Mutating a minibinder against bacterial 3-isopropylmalate dehydratase

The target is 3-isopropylmalate dehydratase from bacteria, possibly a single domain of it.

Target sequence: MALGKIEKVIGQAVPIPGDDIDTDRIIPARFLKCVTFDALGEQLFYDVRFDEDGKSLNFPIDQPQYKGANIIVSGNNFGCGSSREHAPQSIKKAGFDAVIAGSYAEIFFGNCTTLGIVCAEASDEVRASLMKAIAENPSEKMEIDVASSKVLFNGNSYDVSIKPNSKSAFLAGNYDSLADLLARMSKVKELEAGLKYSFKS

Starting binder sequence: GRERALREAREELAKMQFIQDKYRELTYTAAWLIEQYEANGGPEADLRTLRQAYRETRAAVARVGRYIRKMQAYIARLEQ

Every structure here is computed, and every statement about binding comes from a prediction of the interface rather than a measurement.

1. The first variant mutates Thr29 to His in the binder's first helix. The threonine hydrogen-bonds to the target's Glu85 and Gln89 and rests against Leu181. Predicted binding is improved, and His29 is carried forward. The histidine hydrogen-bonds to the target's Glu85 and Asp176, giving up Gln89, and adds Thr114 and Leu115 to its packing partners. The likely reason for the gain is that a ring fills space the short threonine cannot reach.

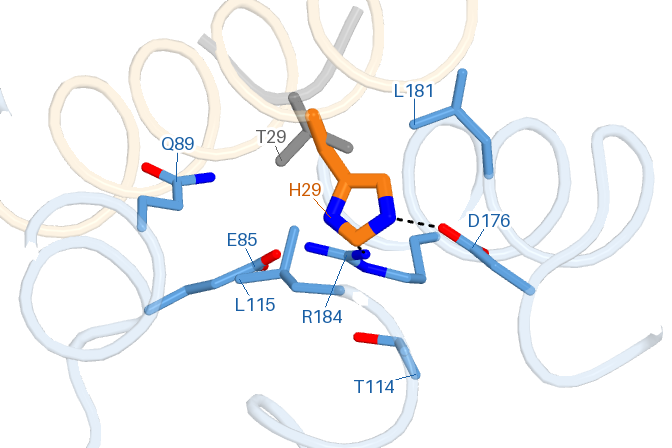
Thr29 to His, with the old side chain in gray, the new one in orange, and target residues including Glu85, Leu115 and Asp176 in blue. Only one of the repeated predictions is pictured each time, with dashes for its possible hydrogen bonds; a bond that most other predictions lack is treated as absent in the text.

2. In the binder's second helix, Lys70 to Gln removes a positive charge from a residue that lies against the target's Tyr197. Predicted binding is unchanged, so the running best stays. The glutamine finds no lasting partner, and the binder's Tyr67 loses a hydrogen bond to the target's Glu192, which suggests that neither interaction contributes much.

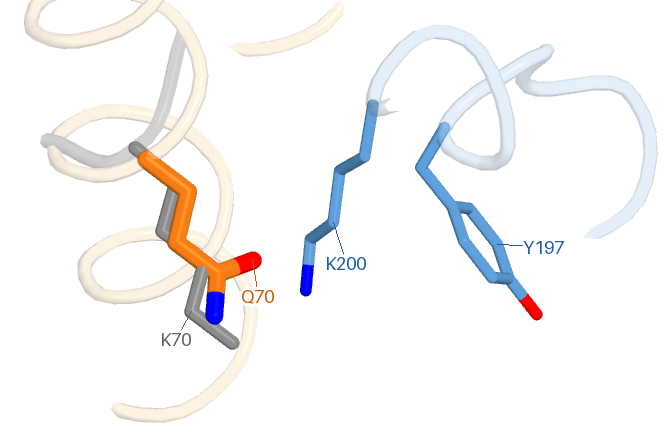
Lys70 to Gln, beside the target's Tyr197 and Lys200.

3. Leu26 to Met alters a first-helix residue that sits against Arg184, Met185 and Val188 on a target helix. The variant comes out level in the prediction and is not kept. Methionine retains those neighbors and also reaches the target's Leu181. Both side chains are hydrophobic and similar in size, so they probably cover this patch about equally well.

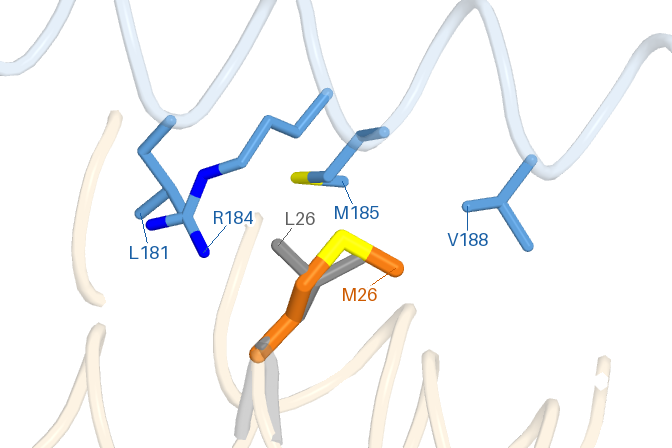
Leu26 to Met, with the target's Leu181, Arg184, Met185 and Val188.

4. Lys15, earlier in the same helix, only grazes the target's Leu195, and this variant mutates Lys15 to Met. Predicted affinity holds steady, and the lysine stays. Methionine does settle against Leu195, and the binder's Met16 and Lys70 pick up the target's Phe199. Extra hydrophobic contact at the margin of an interface may bury too little surface to matter.

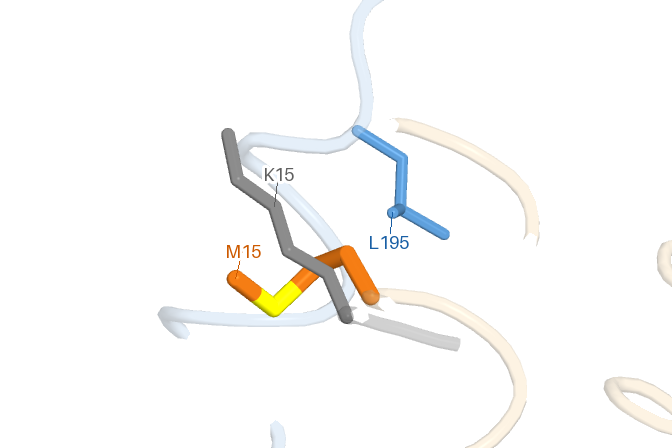
Lys15 to Met, next to the target's Leu195.

5. Two first-helix mutations come together, Tyr28 to Phe and Trp32 to Tyr. Tyr28 hydrogen-bonds to the backbone of the target's Val35 and nestles among Phe37, Leu40, His86 and Gln89, while Trp32 lies against the target's Lys92 and Leu115. The pair is computed to be favorable and joins the running best. Phe28 has no hydroxyl to offer Val35, but it keeps the other neighbors and adds Thr36. Tyr32 keeps the tryptophan's partners, touches Phe37 and hydrogen-bonds to the backbone of Leu115. A better fit of either ring could explain the gain, and this variant alone cannot divide the credit.

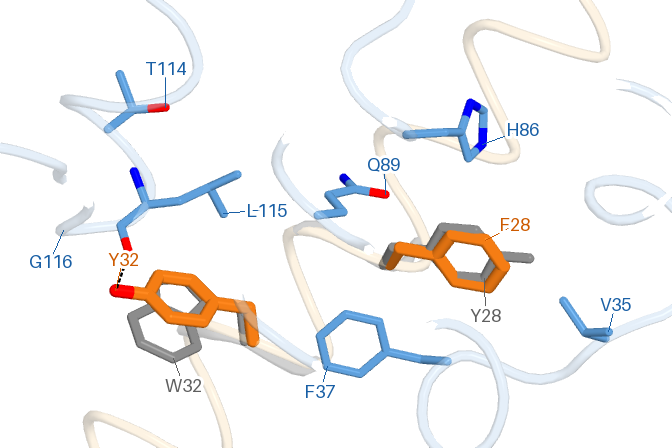
Tyr28 to Phe and Trp32 to Tyr, with target residues including Val35, Phe37, His86 and Leu115.

6. Lys70 to Gln is tested on the updated running best, where the lysine leans on the target's Phe199. The prediction shows no real difference, and the mutation is left behind. Glutamine touches Phe199 too, so that contact apparently needs no positive charge. The binder's His29 also lets go of the target's Asp176 without evident cost.

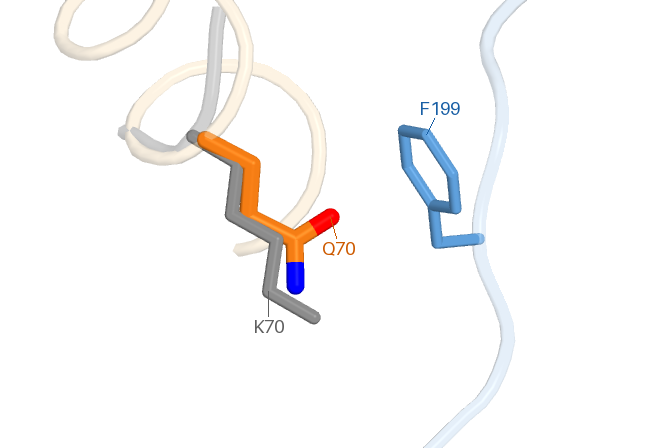
Lys70 to Gln, alongside the target's Phe199.

7. This variant combines Glu25 to Asn in the first helix with Arg66 to Lys in the second. Glu25 fits against the target's Glu85 and His86, hydrogen-bonding to the backbone of Glu85 despite the like charge nearby, while its own backbone bonds to the target's Gln89. Arg66 has no stable partner. Predicted affinity decreases sharply, and neither mutation is kept. Asn25 hydrogen-bonds to Glu85 and His86, but the Gln89 bond is gone, and the binder's His29 loses its bond to Glu85 and its packing against Thr114 and Leu181. Lys66 remains unengaged. The shorter residue at 25 is therefore the likelier cause, though the two mutations are not separated.

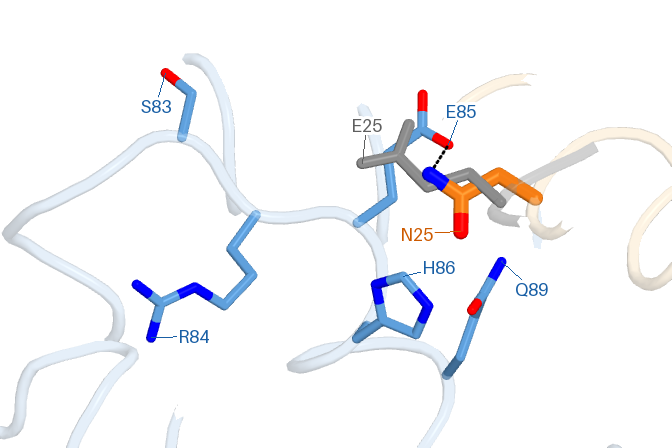
Glu25 to Asn, with the target's Arg84, Glu85, His86 and Gln89.

8. Lys70 to Arg keeps the charge but enlarges the tip of the binder residue touching the target's Phe199. The mutation is computed to be neutral, so the running best stands. Arginine makes the same contact as lysine and glutamine, suggesting that this spot asks little more than a long side chain to lie against the ring.

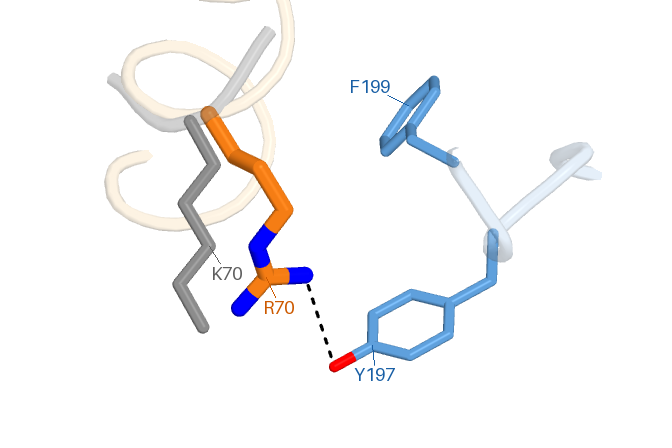
Lys70 to Arg, near the target's Tyr197 and Phe199.

9. Phe28 to Tyr returns the hydroxyl to the binder ring that sits among the target's Thr36, Phe37, Leu40, His86 and Gln89, with Tyr32 left in place. This variant comes out behind in the prediction, and Phe28 is retained. Tyrosine regains the hydrogen bond to the Val35 backbone but loses touch with Thr36 and His86. Accommodating the hydroxyl probably shifts the ring, and a buried polar group must also repay the cost of shedding water. The comparison shows that Phe28 helps in this background, while leaving the contribution of Tyr32 unknown.

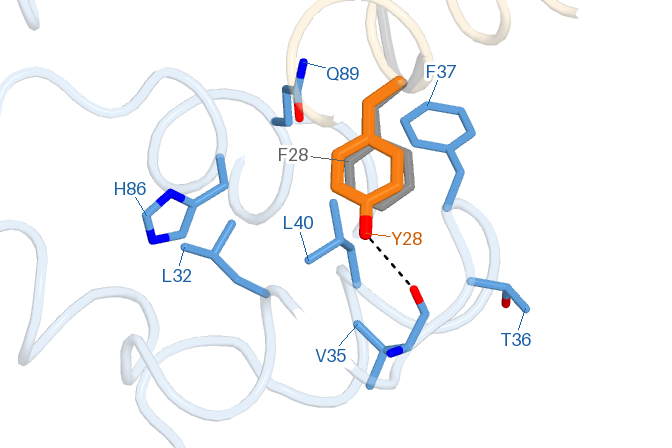
Phe28 to Tyr, among target residues including Val35, Thr36, Phe37 and His86.

10. Arg66 to Leu puts a hydrophobic side chain at a second-helix position that has no consistent contact with the target. Predicted binding is unaffected, and the arginine stays. Leucine finds no partner either. This tolerance supports the inference that position 25 was responsible for the drop in variant 7.

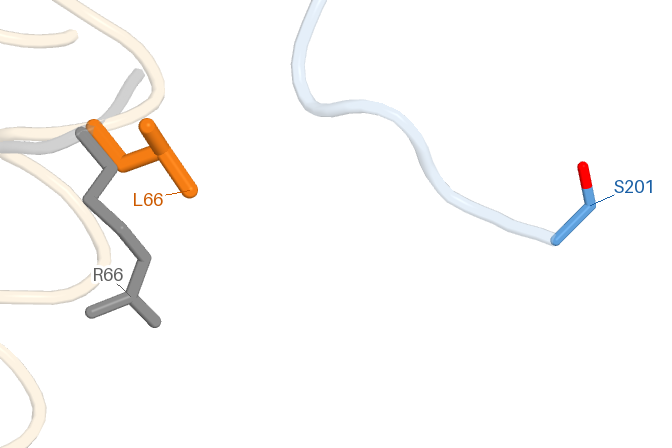
Arg66 to Leu, with the target's Ser201.

11. Arg24 to Asp reverses the charge of a first-helix residue that lies against Lys33 in a target loop. Predicted affinity increases, making this variant the running best. Asp24 hydrogen-bonds to the backbone of Lys33 and to the target's His86, and packs against both. Nearby, the binder's Gln20 now touches Lys33 and its Asp21 forms a salt bridge with it. Replacing a positive charge with a negative one plausibly lets that lysine settle against the binder.

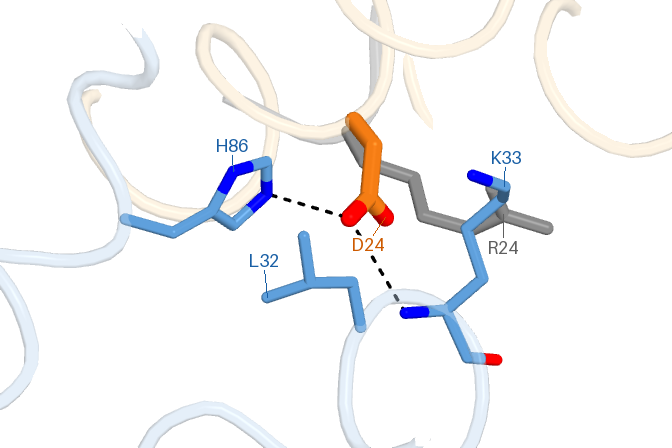
Arg24 to Asp, with the target's Leu32, Lys33 and His86.

12. Glu25 to Tyr places a large, neutral ring where the binder's glutamate contacts the target's Glu85, His86 and Gln89. Predicted binding is greatly reduced, and the variant is dropped. Tyrosine packs against Glu85 and Gln89, and its backbone hydrogen-bonds to His86 and Gln89, but the bond to the Glu85 backbone disappears. The binder's Lys22 gains a salt bridge with Glu85, while its Asp21 loses one with the target's Arg84. Relieving the like-charge pairing does not seem to make up for disturbing this polar network.

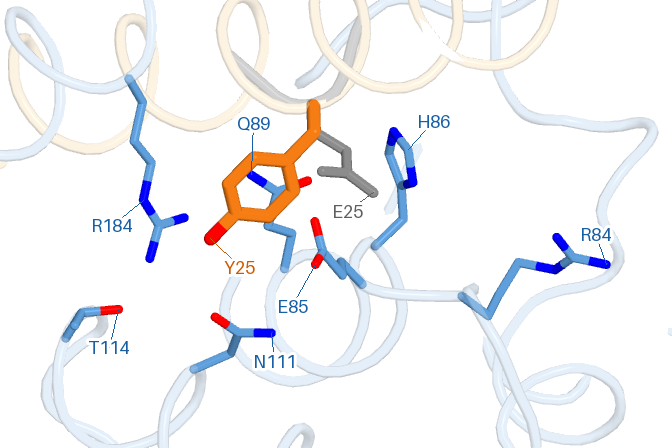
Glu25 to Tyr, with target residues including Arg84, Glu85, His86 and Gln89.

13. Glu25 to Leu offers a compact hydrophobic side chain in place of the glutamate that bonds to the target's Glu85 backbone. The variant falls far behind in the prediction, so Glu25 remains. Leucine touches the target's Glu85, His86 and Gln89 without hydrogen-bonding to any of them, and the binder's Asp21 loses its salt bridges to Lys33 and Arg84. Since the Asn, Tyr and Leu variants all fare badly, the site probably needs glutamate's particular combination of reach and a charged group that accepts hydrogen bonds.

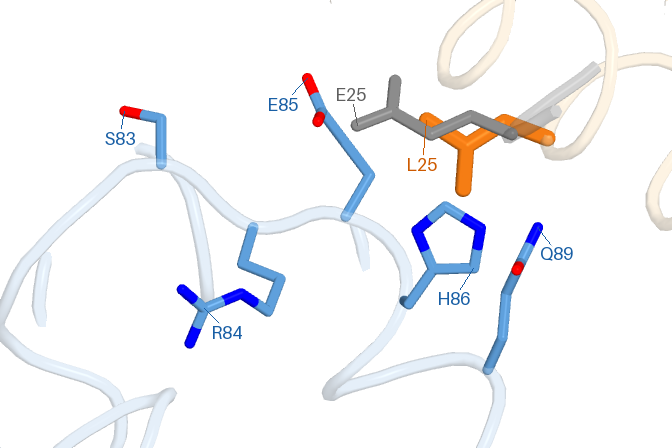
Glu25 to Leu, with target residues including Glu85, His86 and Gln89.

14. His29 to Phe swaps one ring for another. The binder's histidine hydrogen-bonds to the target's Glu85 and packs against it and against Thr114, Leu115 and Leu181. Predicted affinity is essentially the same, and His29 is kept. Phenylalanine holds on to only the leucines. The hydrogen bond thus looks replaceable, and the advantage over threonine may lie mainly in a ring that reaches Leu115.

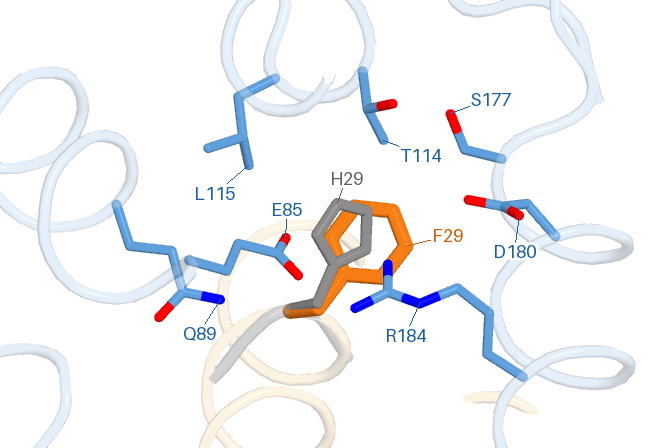
His29 to Phe, with target residues including Glu85, Thr114 and Leu115.

15. Asp24 to Arg and Lys70 to Glu reverse a charge in each binder helix. Asp24 hydrogen-bonds to the target's His86 and the Lys33 backbone, and Lys70 rests on the target's Phe199. The combination is computed to be unfavorable and is not adopted. Arg24 still touches Lys33 and bonds to the Leu32 backbone, but it loses His86, and the binder's Gln20 and Asp21 part from Lys33. Glu70 keeps Phe199, although the binder's Tyr67 loses it. As this largely undoes variant 11, position 24 is the probable cause, but Glu70 is not tested alone.

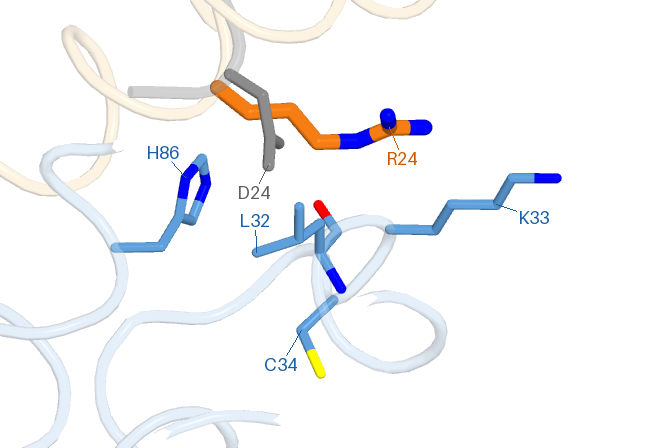
Asp24 to Arg, with the target's Leu32, Lys33, Cys34 and His86.

The best design overall is variant 11, which carries Arg24 to Asp, Tyr28 to Phe, Thr29 to His and Trp32 to Tyr. Its predicted binding is much improved over the start, and its interface is modelled with confidence.

Final binder sequence: GRERALREAREELAKMQFIQDKYDELTFHAAYLIEQYEANGGPEADLRTLRQAYRETRAAVARVGRYIRKMQAYIARLEQ

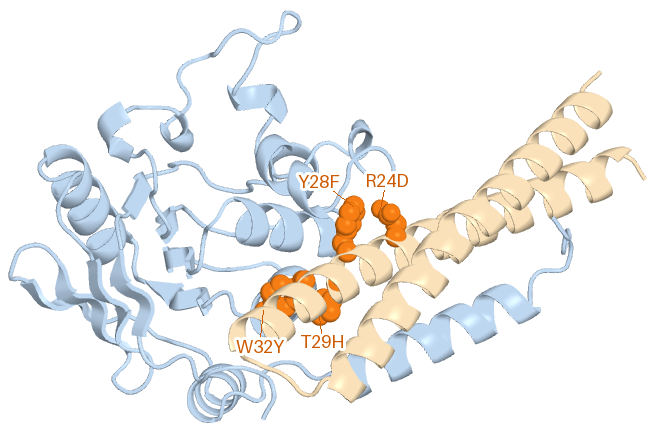
The whole final complex, with the target in pale blue, the binder in pale orange and the side chains that differ from the start as orange spheres.

The predictions favor a binder whose first helix pairs an acidic patch with a cluster of rings. They favor Asp at 24, facing the target's Lys33 and His86, and above all Glu at 25, bonded to the Glu85 backbone. Position 28 does better with Phe than Tyr beside the target's Phe37 and Leu40. Position 29 takes His or Phe against Leu115 and Leu181, and Tyr at 32 fits beside Leu115, though its separate benefit is unproven.

Leu or Met serves at binder position 26, against the target helix bearing Met185 and Val188. The binder's Ile19, Tyr23 and second-helix salt bridges from Glu56 and Arg63 also engage that helix, but their importance is untested. The mutations tried alone at 15, 66 and 70 make little predicted difference. The predictions argue against Arg at 24, a hydroxyl on the ring at 28, and replacing Glu25 simply because it sits near a like charge.